The target was SSU ribosomal protein S30P/sigma 54 modulation protein, from Gammaproteobacteria.

Target sequence: MIIDITSKSIDITPTIRERIENRFAKLEKPQIPLIKPQVIITREKQDYKVEAKIGVPNGQLFASEQHEDLYAAINGLGHKLERQLRRHHTKPITERVDSSLDVNQSASSNL

Starting nanobody, numbered sequentially along its chain: QVQLVESGGGLVQAGGSLRLSCAASGSISSISAMGWYRQAPGKERELVAAIYTSDGDTYYADSVKGRFTISRDNAKNTVYLQMNSLKPEDTAVYYCAAERRRSVDLYWGQGTQVTVSS

The predicted pose of the binder on its target:
């Protein structure tokens, strides 16, 4: 999987790149390919902010996470994306309470 | 300030095993990841395996998956690389590295030679 990983504030080390690539590989399902995934990393004072934009069939996902440990931020980002993917493909009528403007909208990083 | 001391390299026949050790000391609470890199003659240094402090998850390069295992002993602040089914292509200097949480700078060990004869 090719992921566009960028930062203006830190160098993207092999350890960082591989963590992100492996995390995103775990998100991908046969019926839900990840399209042009992008990750932006920003160093902010005492924290790292990680942001993702990912295309999926019938939509887009956005997520953001912040933590003093970069790898914890990447982990939290992955969990948010995983939850969005599950909601996108398992939204039975009775359980759609947190995305009232549903299925016909691009997914976003927890507006 | 982190110090890394590597051990366990040597000469081994193809199909054999070695275990590398990397003991970390100093400001170890500031480490976000530890890993092993290797550099063969005429090649660039490459990441072989890593273990992340935040959740203990691991990474392996495709060339070593199923043969190498990284592990950590938190009580000893030591990371191990168990290398099984060694091939001549695994011949390299193996370096332990630790990544700082705040700056992502890498600290490096001195390197230990691994030579796999056919």
């Amino acid at each position: 999987m090719i992921i566009d990983i960028t930062s203006k504030s830190i160098d993207i080390t092999p350890t960082i790149r591989e963590r992100i690539e492996n995390r995103f590989a775990k998100l991908e399902k046969p019926q839900i390919p990840l399209i042009k995934p992008q990750v932006i990393i920003t160093r902010e004072k005492q924290d790292y902010k990680v942001e993702a934009k990912i295309g999926v069939p019938n939509g887009q996902l956005f997520a953001s996470e912040q933590h003093e440990d970069l790898y914890a931020a990447i982990n939290g980002l992955g969990h948010k994306l995983e939850r969005q993917l599950r909601r996108h493909h398992t939204k039975p009528i009775t359980e759609r309470v947190d995305s009232s403007l549903d299925v016909n909208q691009s997914a976003s990083s927890n507006l | 300030q982190v110090q890394l001391v590597e051990s366990g390299g040597g000469l081994v026949q193809a199909g054999g095993s070695l275990r590398l050790s990397c003991a970390a000391s100093g400001s170890i609470s500031s480490i976000s990841a530890m890993g092993w890199y290797r550099q063969a003659p005429g090649k660039e240094r490459e990441l072989v395996a890593a273990i992340y402090t935040s959740d203990g998850d691991t990474y392996y390069a495709d060339s070593v998956k199923g043969r190498f295992t990284i592990s950590r002993d938190n009580a000893k602040n030591t990371v191990y690389l168990q290398m099984n089914s060694l091939k001549p292509e695994d011949t390299a200097v193996y370096y332990c590295a630790a990544e700082r949480r705040r700056s992502v700078d890498l600290y490096w060990g001195q390197g230990t030679q691994v030579t796999v004869s056919s």

Every structure and binding outcome here was a computed prediction, with no measurement behind it.

## Mutant 1: S54V + V104F

The binder's S54, in CDR2, lay against target A72, while V104, in CDR3, sat among target I10, I16 and Y48. With S54V + V104F, the mutant scored far above the start and became the best design so far.

F104 kept the valine's partners and also reached target L70, and V54 now touched target D69 and Y71. The larger ring probably filled the hydrophobic patch more completely, although the two mutations share the credit.

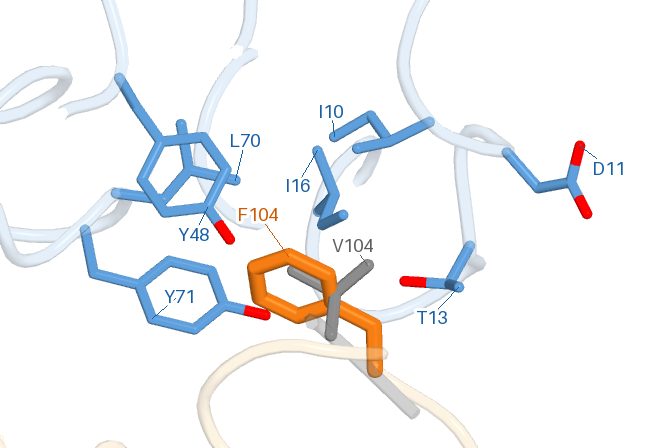
V104F, with the old side chain in gray, the new one in orange and target residues, including I10, I16, Y48 and L70, in blue. The close-ups each come from a single predicted structure, whose polar contacts are dashed; the discussion ignores those that don't recur across predictions.

## Mutant 2: Y52F + E99R + F104V

Binder Y52, in CDR2, hydrogen-bonded to the backbone of target T15 and leaned on T15, R19 and Y71. Binder E99, in CDR3, hydrogen-bonded to T15 and Y71, and F104 covered the hydrophobic patch. Y52F + E99R + F104V scored far below the best design so far.

No reliable complex was predicted. Removing the tyrosine hydroxyl, reversing a charge and shrinking the hydrophobic contact could each have contributed.

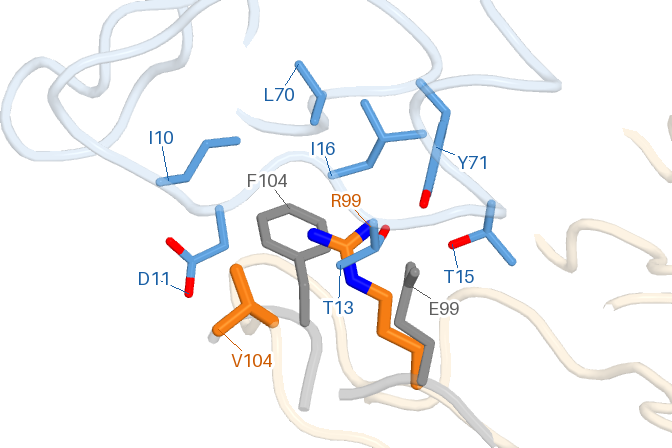
F104V and E99R, overlaid on the earlier pose near target I10, T15, I16, L70 and Y71.

## Mutant 3: Y59R + R102E

In the binder's CDR2, Y59 rested on target E18. In CDR3, R102 used its backbone to hydrogen-bond with target R43 and Y48, bonded to the K45 backbone and lay against Y48, with R43's like charge nearby. Y59R + R102E also scored far below the best design so far.

R59 formed a salt bridge with target E18 and a hydrogen bond with N22. E102 kept only the backbone bonds to R43 and Y48. Both charges looked complementary to the target, so the contacts did not readily explain so large a drop.

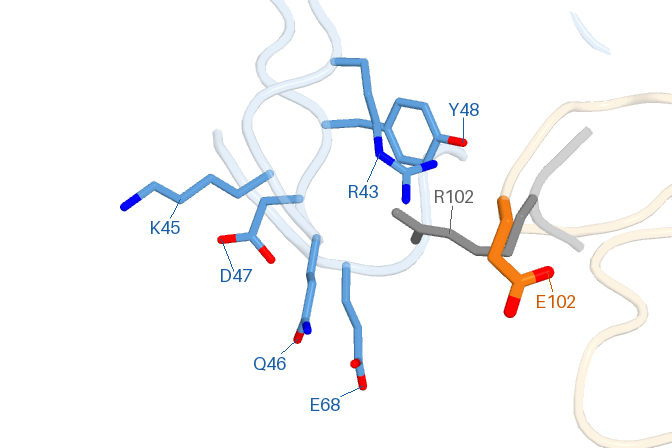
R102E beside target R43, K45 and Y48.

## Mutant 4: Y52F + V54S

Y52F removed the binder hydroxyl that bonded to the backbone of target T15, and V54S restored serine where valine had touched target D69 and Y71. The pair scored far below the best design so far.

The binder could not be placed with confidence, even with F104 present. Because the starting design had docked with S54, the missing hydroxyl was the likelier cause, though it was not tested alone.

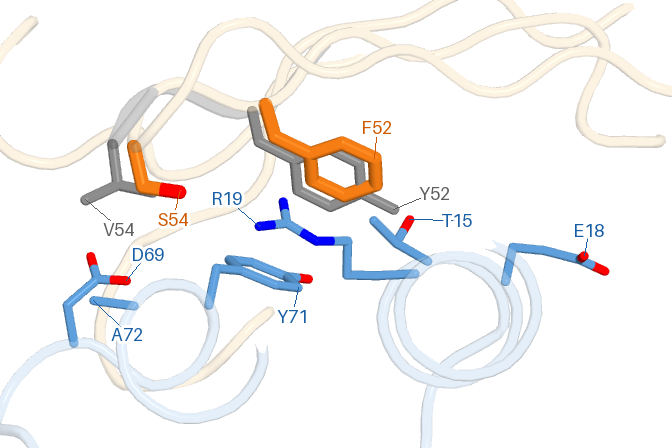
Y52F and V54S with target T15, R19, D69, Y71 and A72.

## Mutant 5: S32K + Y59F + R102K

Binder S32, in CDR1, touched target Y71, while Y59 met target E18 and R102 met target R43, K45 and Y48. S32K + Y59F + R102K scored below the best design so far.

K32 added a salt bridge to target D69, and F59 stayed on E18. K102 retained its backbone bonds but lost the bond to K45, and binder D105 came close to target D11. That repulsion and the lost bond may have outweighed the new salt bridge.

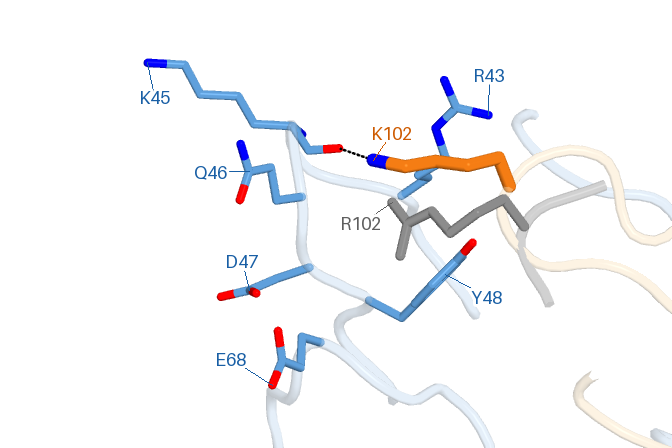
R102K near target R43, K45 and Y48.

## Mutant 6: D55N + D57V

Acidic residues in the binder's CDR2 formed salt bridges to a target helix, D55 with R19 and R23, and D57 with R23. Neutralizing both through D55N + D57V gave a mutant that scored far below the best design so far.

Its position on the target was uncertain. Asparagine resembles aspartate in shape but lacks its charge, and valine is nonpolar, so the arginines were probably left without suitable partners.

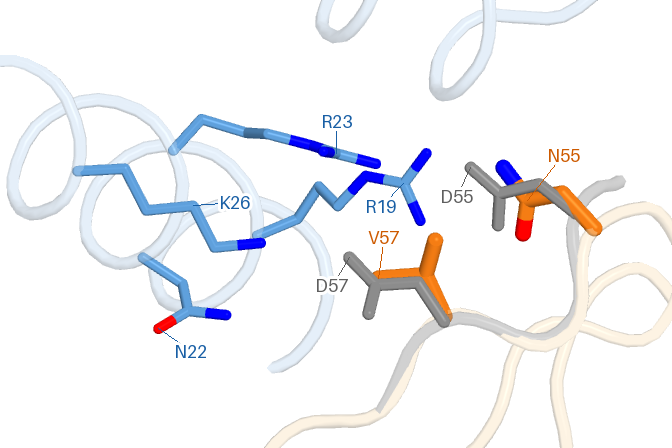
D55N and D57V, overlaid on the earlier pose beside target R19, N22, R23 and K26.

## Mutant 7: Y52F + V54K + F104H

Y52F + V54K + F104H replaced the binder's tyrosine at target T15, its valine at target D69 and Y71, and its phenylalanine on the hydrophobic patch. The combination scored far below the best design so far.

F52 kept the ring contacts without the bond to T15, and K54 touched D69 but not Y71. H104 reached the same residues as phenylalanine and hydrogen-bonded to target Y48. The lost T15 bond and the cost of burying a polar ring were both plausible causes.

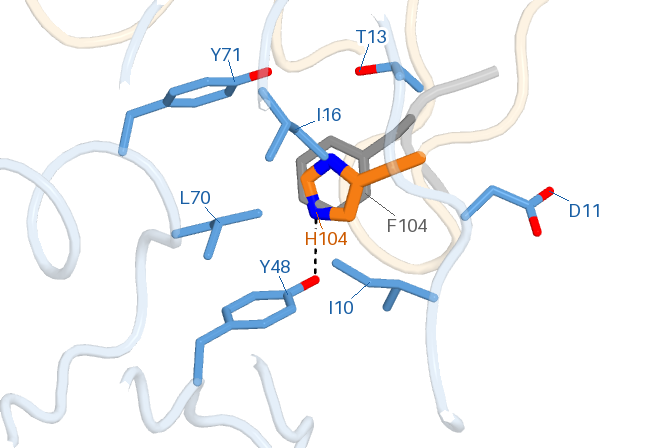
F104H among target I10, I16, Y48 and L70.

## Mutant 8: D57E + R102T

Binder D57 paired with target R23, and R102 lay along target R43, K45 and Y48. D57E + R102T scored about level with the best design so far and was not carried forward.

The longer E57 made salt bridges to target R19, R23 and K26. T102 kept the backbone bonds to R43 and Y48 while giving up the arginine's other contacts. Either that side chain mattered little, or a gain at 57 offset its loss.

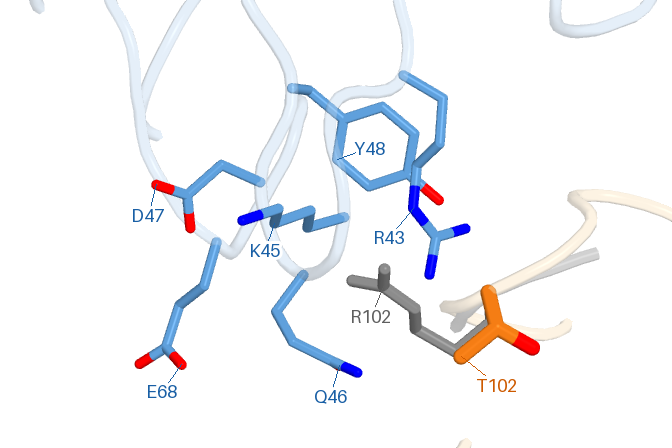
R102T alongside target R43, K45 and Y48.

## Mutant 9: D57Y + F104W

D57Y + F104W put large aromatic groups where the binder had a salt bridge to target R23 and a phenyl ring against target I10, I16, Y48 and L70. This mutant scored far below the best design so far.

No dependable binding arrangement emerged. Tryptophan may have been too bulky for the patch, but the loss of the acid at 57 could also have been responsible.

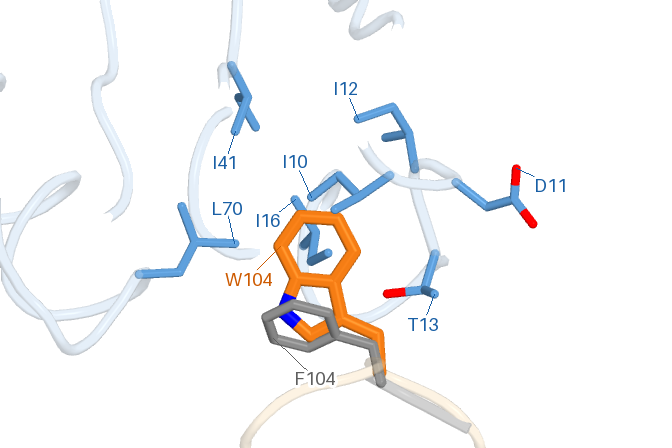
F104W, overlaid on the earlier pose among target I10, I12, I16, I41 and L70.

## Mutant 10: D55N + Y59L

The binder's D55 bridged target R19 and R23, and its Y59 ring covered target E18. With D55N + Y59L, the design scored far below the best so far.

The prediction did not settle on a trustworthy complex. As D57 was still present, the result suggested that this acid could not make up for losing the charge at 55, the flat ring at 59, or both.

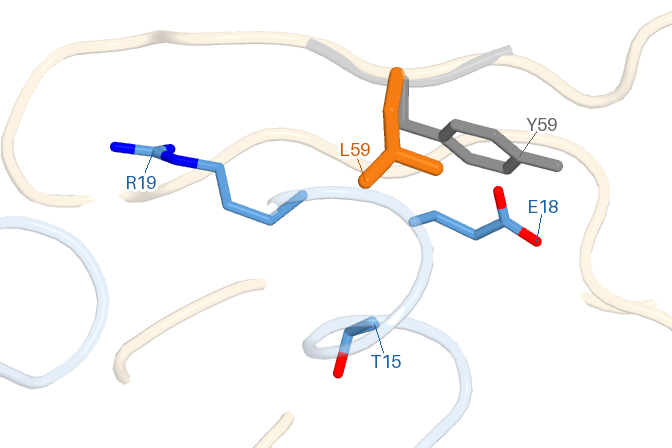
Y59L, overlaid on the earlier pose next to target T15, E18 and R19.

## Mutant 11: S32A + Y52A + Y59H

Binder S32 touched target Y71, Y52 spanned target T15, R19 and Y71, and Y59 sat on target E18. S32A + Y52A + Y59H scored far below the best design so far.

The docking was too uncertain to assign contacts. Y52A was the most drastic mutation, removing both a broad packing surface and a hydrogen bond, which made it the leading suspect without clearing the others.

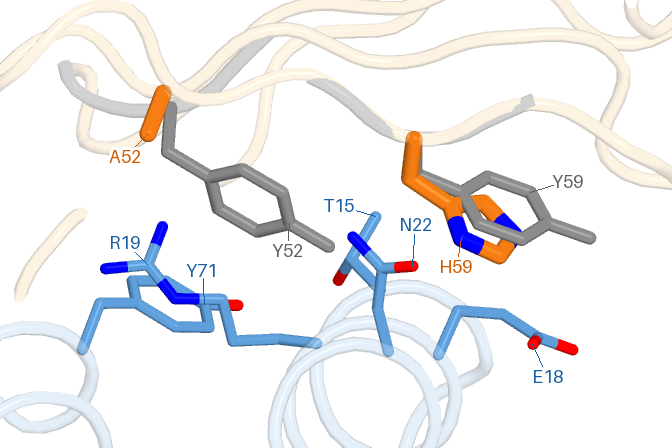
Y52A and Y59H, overlaid on the earlier pose with target T15, E18, R19 and Y71.

## Mutant 12: S32I + F104N

S32I enlarged the binder residue beside target Y71, and F104N put a small amide in place of the ring on the hydrophobic patch. Together they scored below the best design so far.

I32 touched target D69 as well as Y71, but N104 retained only I10, losing I16, Y48 and L70. A short polar side chain probably left too much of that nonpolar surface uncovered.

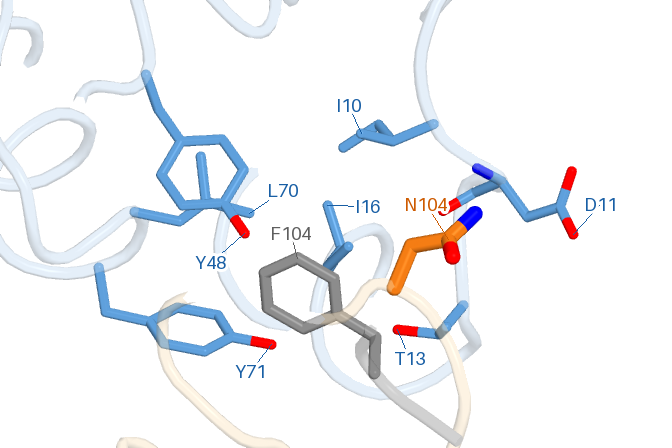
F104N with target I10, I16, Y48 and L70.

## Mutant 13: V54T + R100L

Binder V54 lay against target D69 and Y71, whereas R100, in CDR3, had no lasting contact with the target. V54T + R100L scored about the same as the best design so far, and neither mutation was kept.

T54 hydrogen-bonded to target D69 and touched A72 instead of Y71, while L100 still found no regular partner. Threonine shares valine's branched shape, which may explain why it was tolerated.

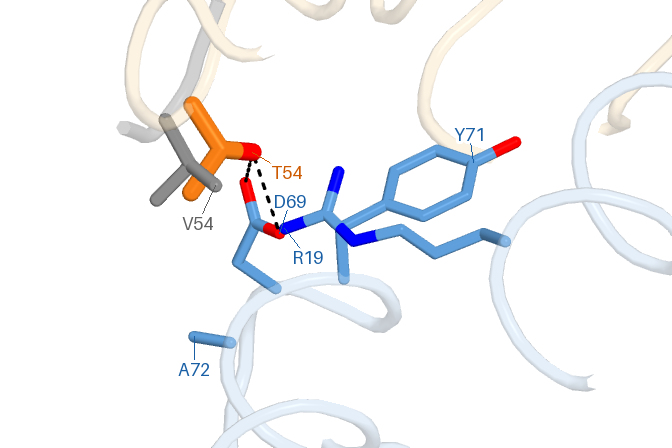
V54T near target D69, Y71 and A72.

## Mutant 14: A50L + E99R

The binder's A50, in CDR2, only grazed target T15, and E99 hydrogen-bonded to T15 and Y71. A50L + E99R scored far below the best design so far.

As with the earlier mutant containing E99R, no reliable placement was found. Arginine cannot accept hydrogen bonds from hydroxyl groups as glutamate does, so it probably suited this site poorly. Leucine at 50 may also have crowded T15.

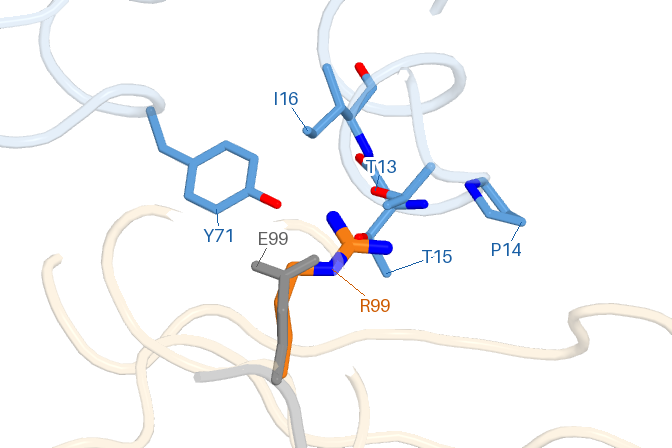
E99R, overlaid on the earlier pose beside target T13, T15 and Y71.

## Mutant 15: D57S + F104L

D57S removed a binder charge paired with target R23, and F104L exchanged the ring on the hydrophobic patch for a smaller nonpolar group. The resulting mutant scored below the best design so far.

S57 hydrogen-bonded to target R19, and L104 held target I10, Y48 and L70 but missed I16. Less complete packing, the lost salt bridge or both probably accounted for the decline.

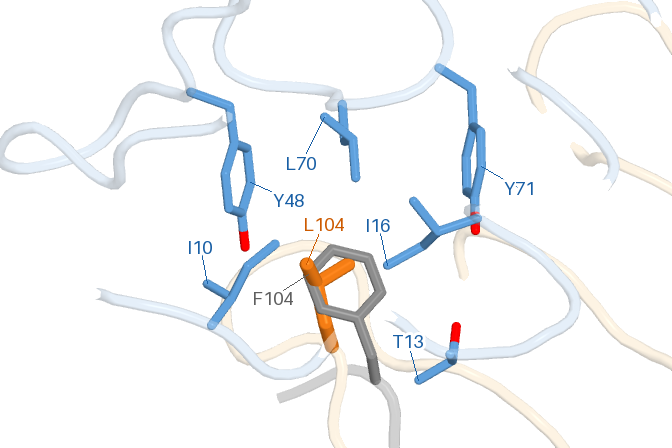
F104L among target I10, I16, Y48 and L70.

## Mutant 16: D55E + T58N + Y59R

Along the binder's CDR2, D55 paired with target R19 and R23, T58 brushed target N22, and Y59 rested on target E18. D55E + T58N + Y59R scored far below the best design so far.

The modelled complex was too doubtful to interpret. Y59R had appeared in another large drop, which cast suspicion on it, although a longer acid at 55 might also have misaligned the salt bridges.

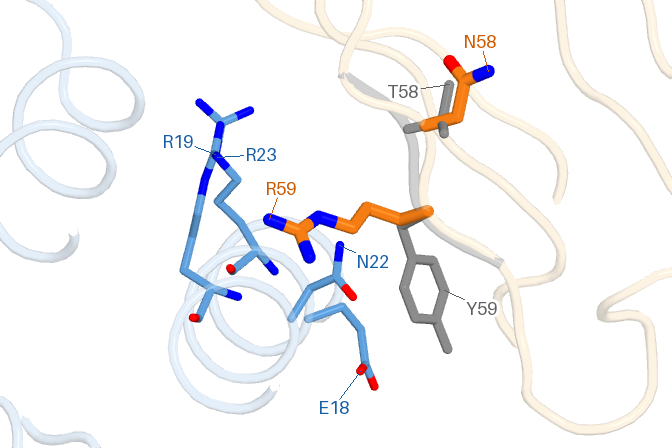
Y59R and T58N, overlaid on the earlier pose near target E18, R19, N22 and R23.

## Mutant 17: T58S + Y59K + R102N

T58S + Y59K + R102N altered the binder's light contact with target N22, its ring on target E18 and its arginine beside target R43, K45 and Y48. It scored far below the best design so far.

S58 had no stable partner, K59 touched E18 and N22 without a salt bridge, and N102 still bonded to R43 and Y48. The binder's framework residue L47 lost contact with target T15. The pattern suggested that a flexible cation at 59 was a poor substitute for tyrosine, even opposite an acid.

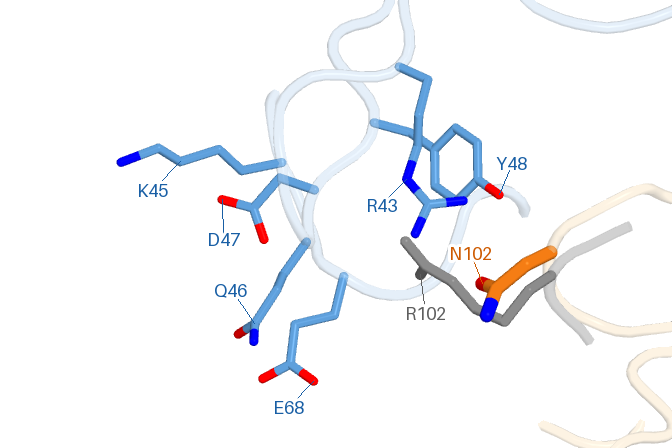
R102N next to target R43, K45 and Y48.

## Mutant 18: D57E + R100S + D105E

Binder D57 formed a salt bridge with target R23, while R100 and D105, both in CDR3, had no persistent target contacts. D57E + R100S + D105E scored above the best design so far and replaced it.

E57 lay against target R19 and paired with both R19 and R23, whereas S100 and E105 still lacked regular partners. Elsewhere, binder A33 gained contact with target T15, E99 with T13, and the R101 backbone with Y48, while V54 lost Y71 and R102 lost K45. Glutamate's longer reach was a plausible benefit, but D57E had brought no net gain alongside R102T, so indirect effects of the CDR3 mutations remained possible.

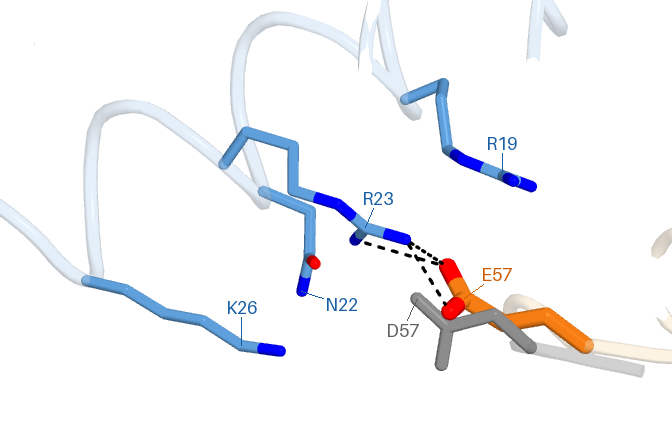
D57E with target R19, N22, R23 and K26.

## What the predictions favored

The best design overall was mutant 18, which carried S54V + D57E + R100S + V104F + D105E and scored far above the start, with a confidently predicted interface.

Final sequence: QVQLVESGGGLVQAGGSLRLSCAASGSISSISAMGWYRQAPGKERELVAAIYTVDGETYYADSVKGRFTISRDNAKNTVYLQMNSLKPEDTAVYYCAAESRRSFELYWGQGTQVTVSS

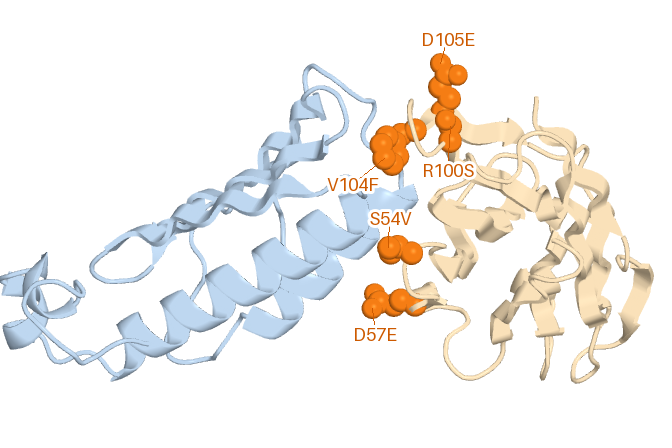
The whole final complex, with the target in pale blue, the binder in pale orange and side chains that differ from the start as orange spheres.

Since every mutant combined mutations, the preferences at single positions were inferences. The predictions favored phenylalanine at binder position 104, covering target I10, I16, Y48 and L70. They also favored Y52, with its hydroxyl on the target T15 backbone, E99 bonding to target T13, T15 and Y71, and Y59 against target E18. Opposite target R19 and R23, they favored acids, with aspartate at 55 and glutamate or aspartate at 57.

Other binder positions appeared more permissive. Position 54 accepted a small branched residue, valine or threonine, and 100 tolerated quite different side chains. Positions 101 and 102 hydrogen-bonded to the target mainly through their backbones.

The predictions argued against smaller, more polar or bulkier residues at 104, removing the hydroxyl at 52, neutralizing the CDR2 acids, and placing a positive charge at 59 or 99.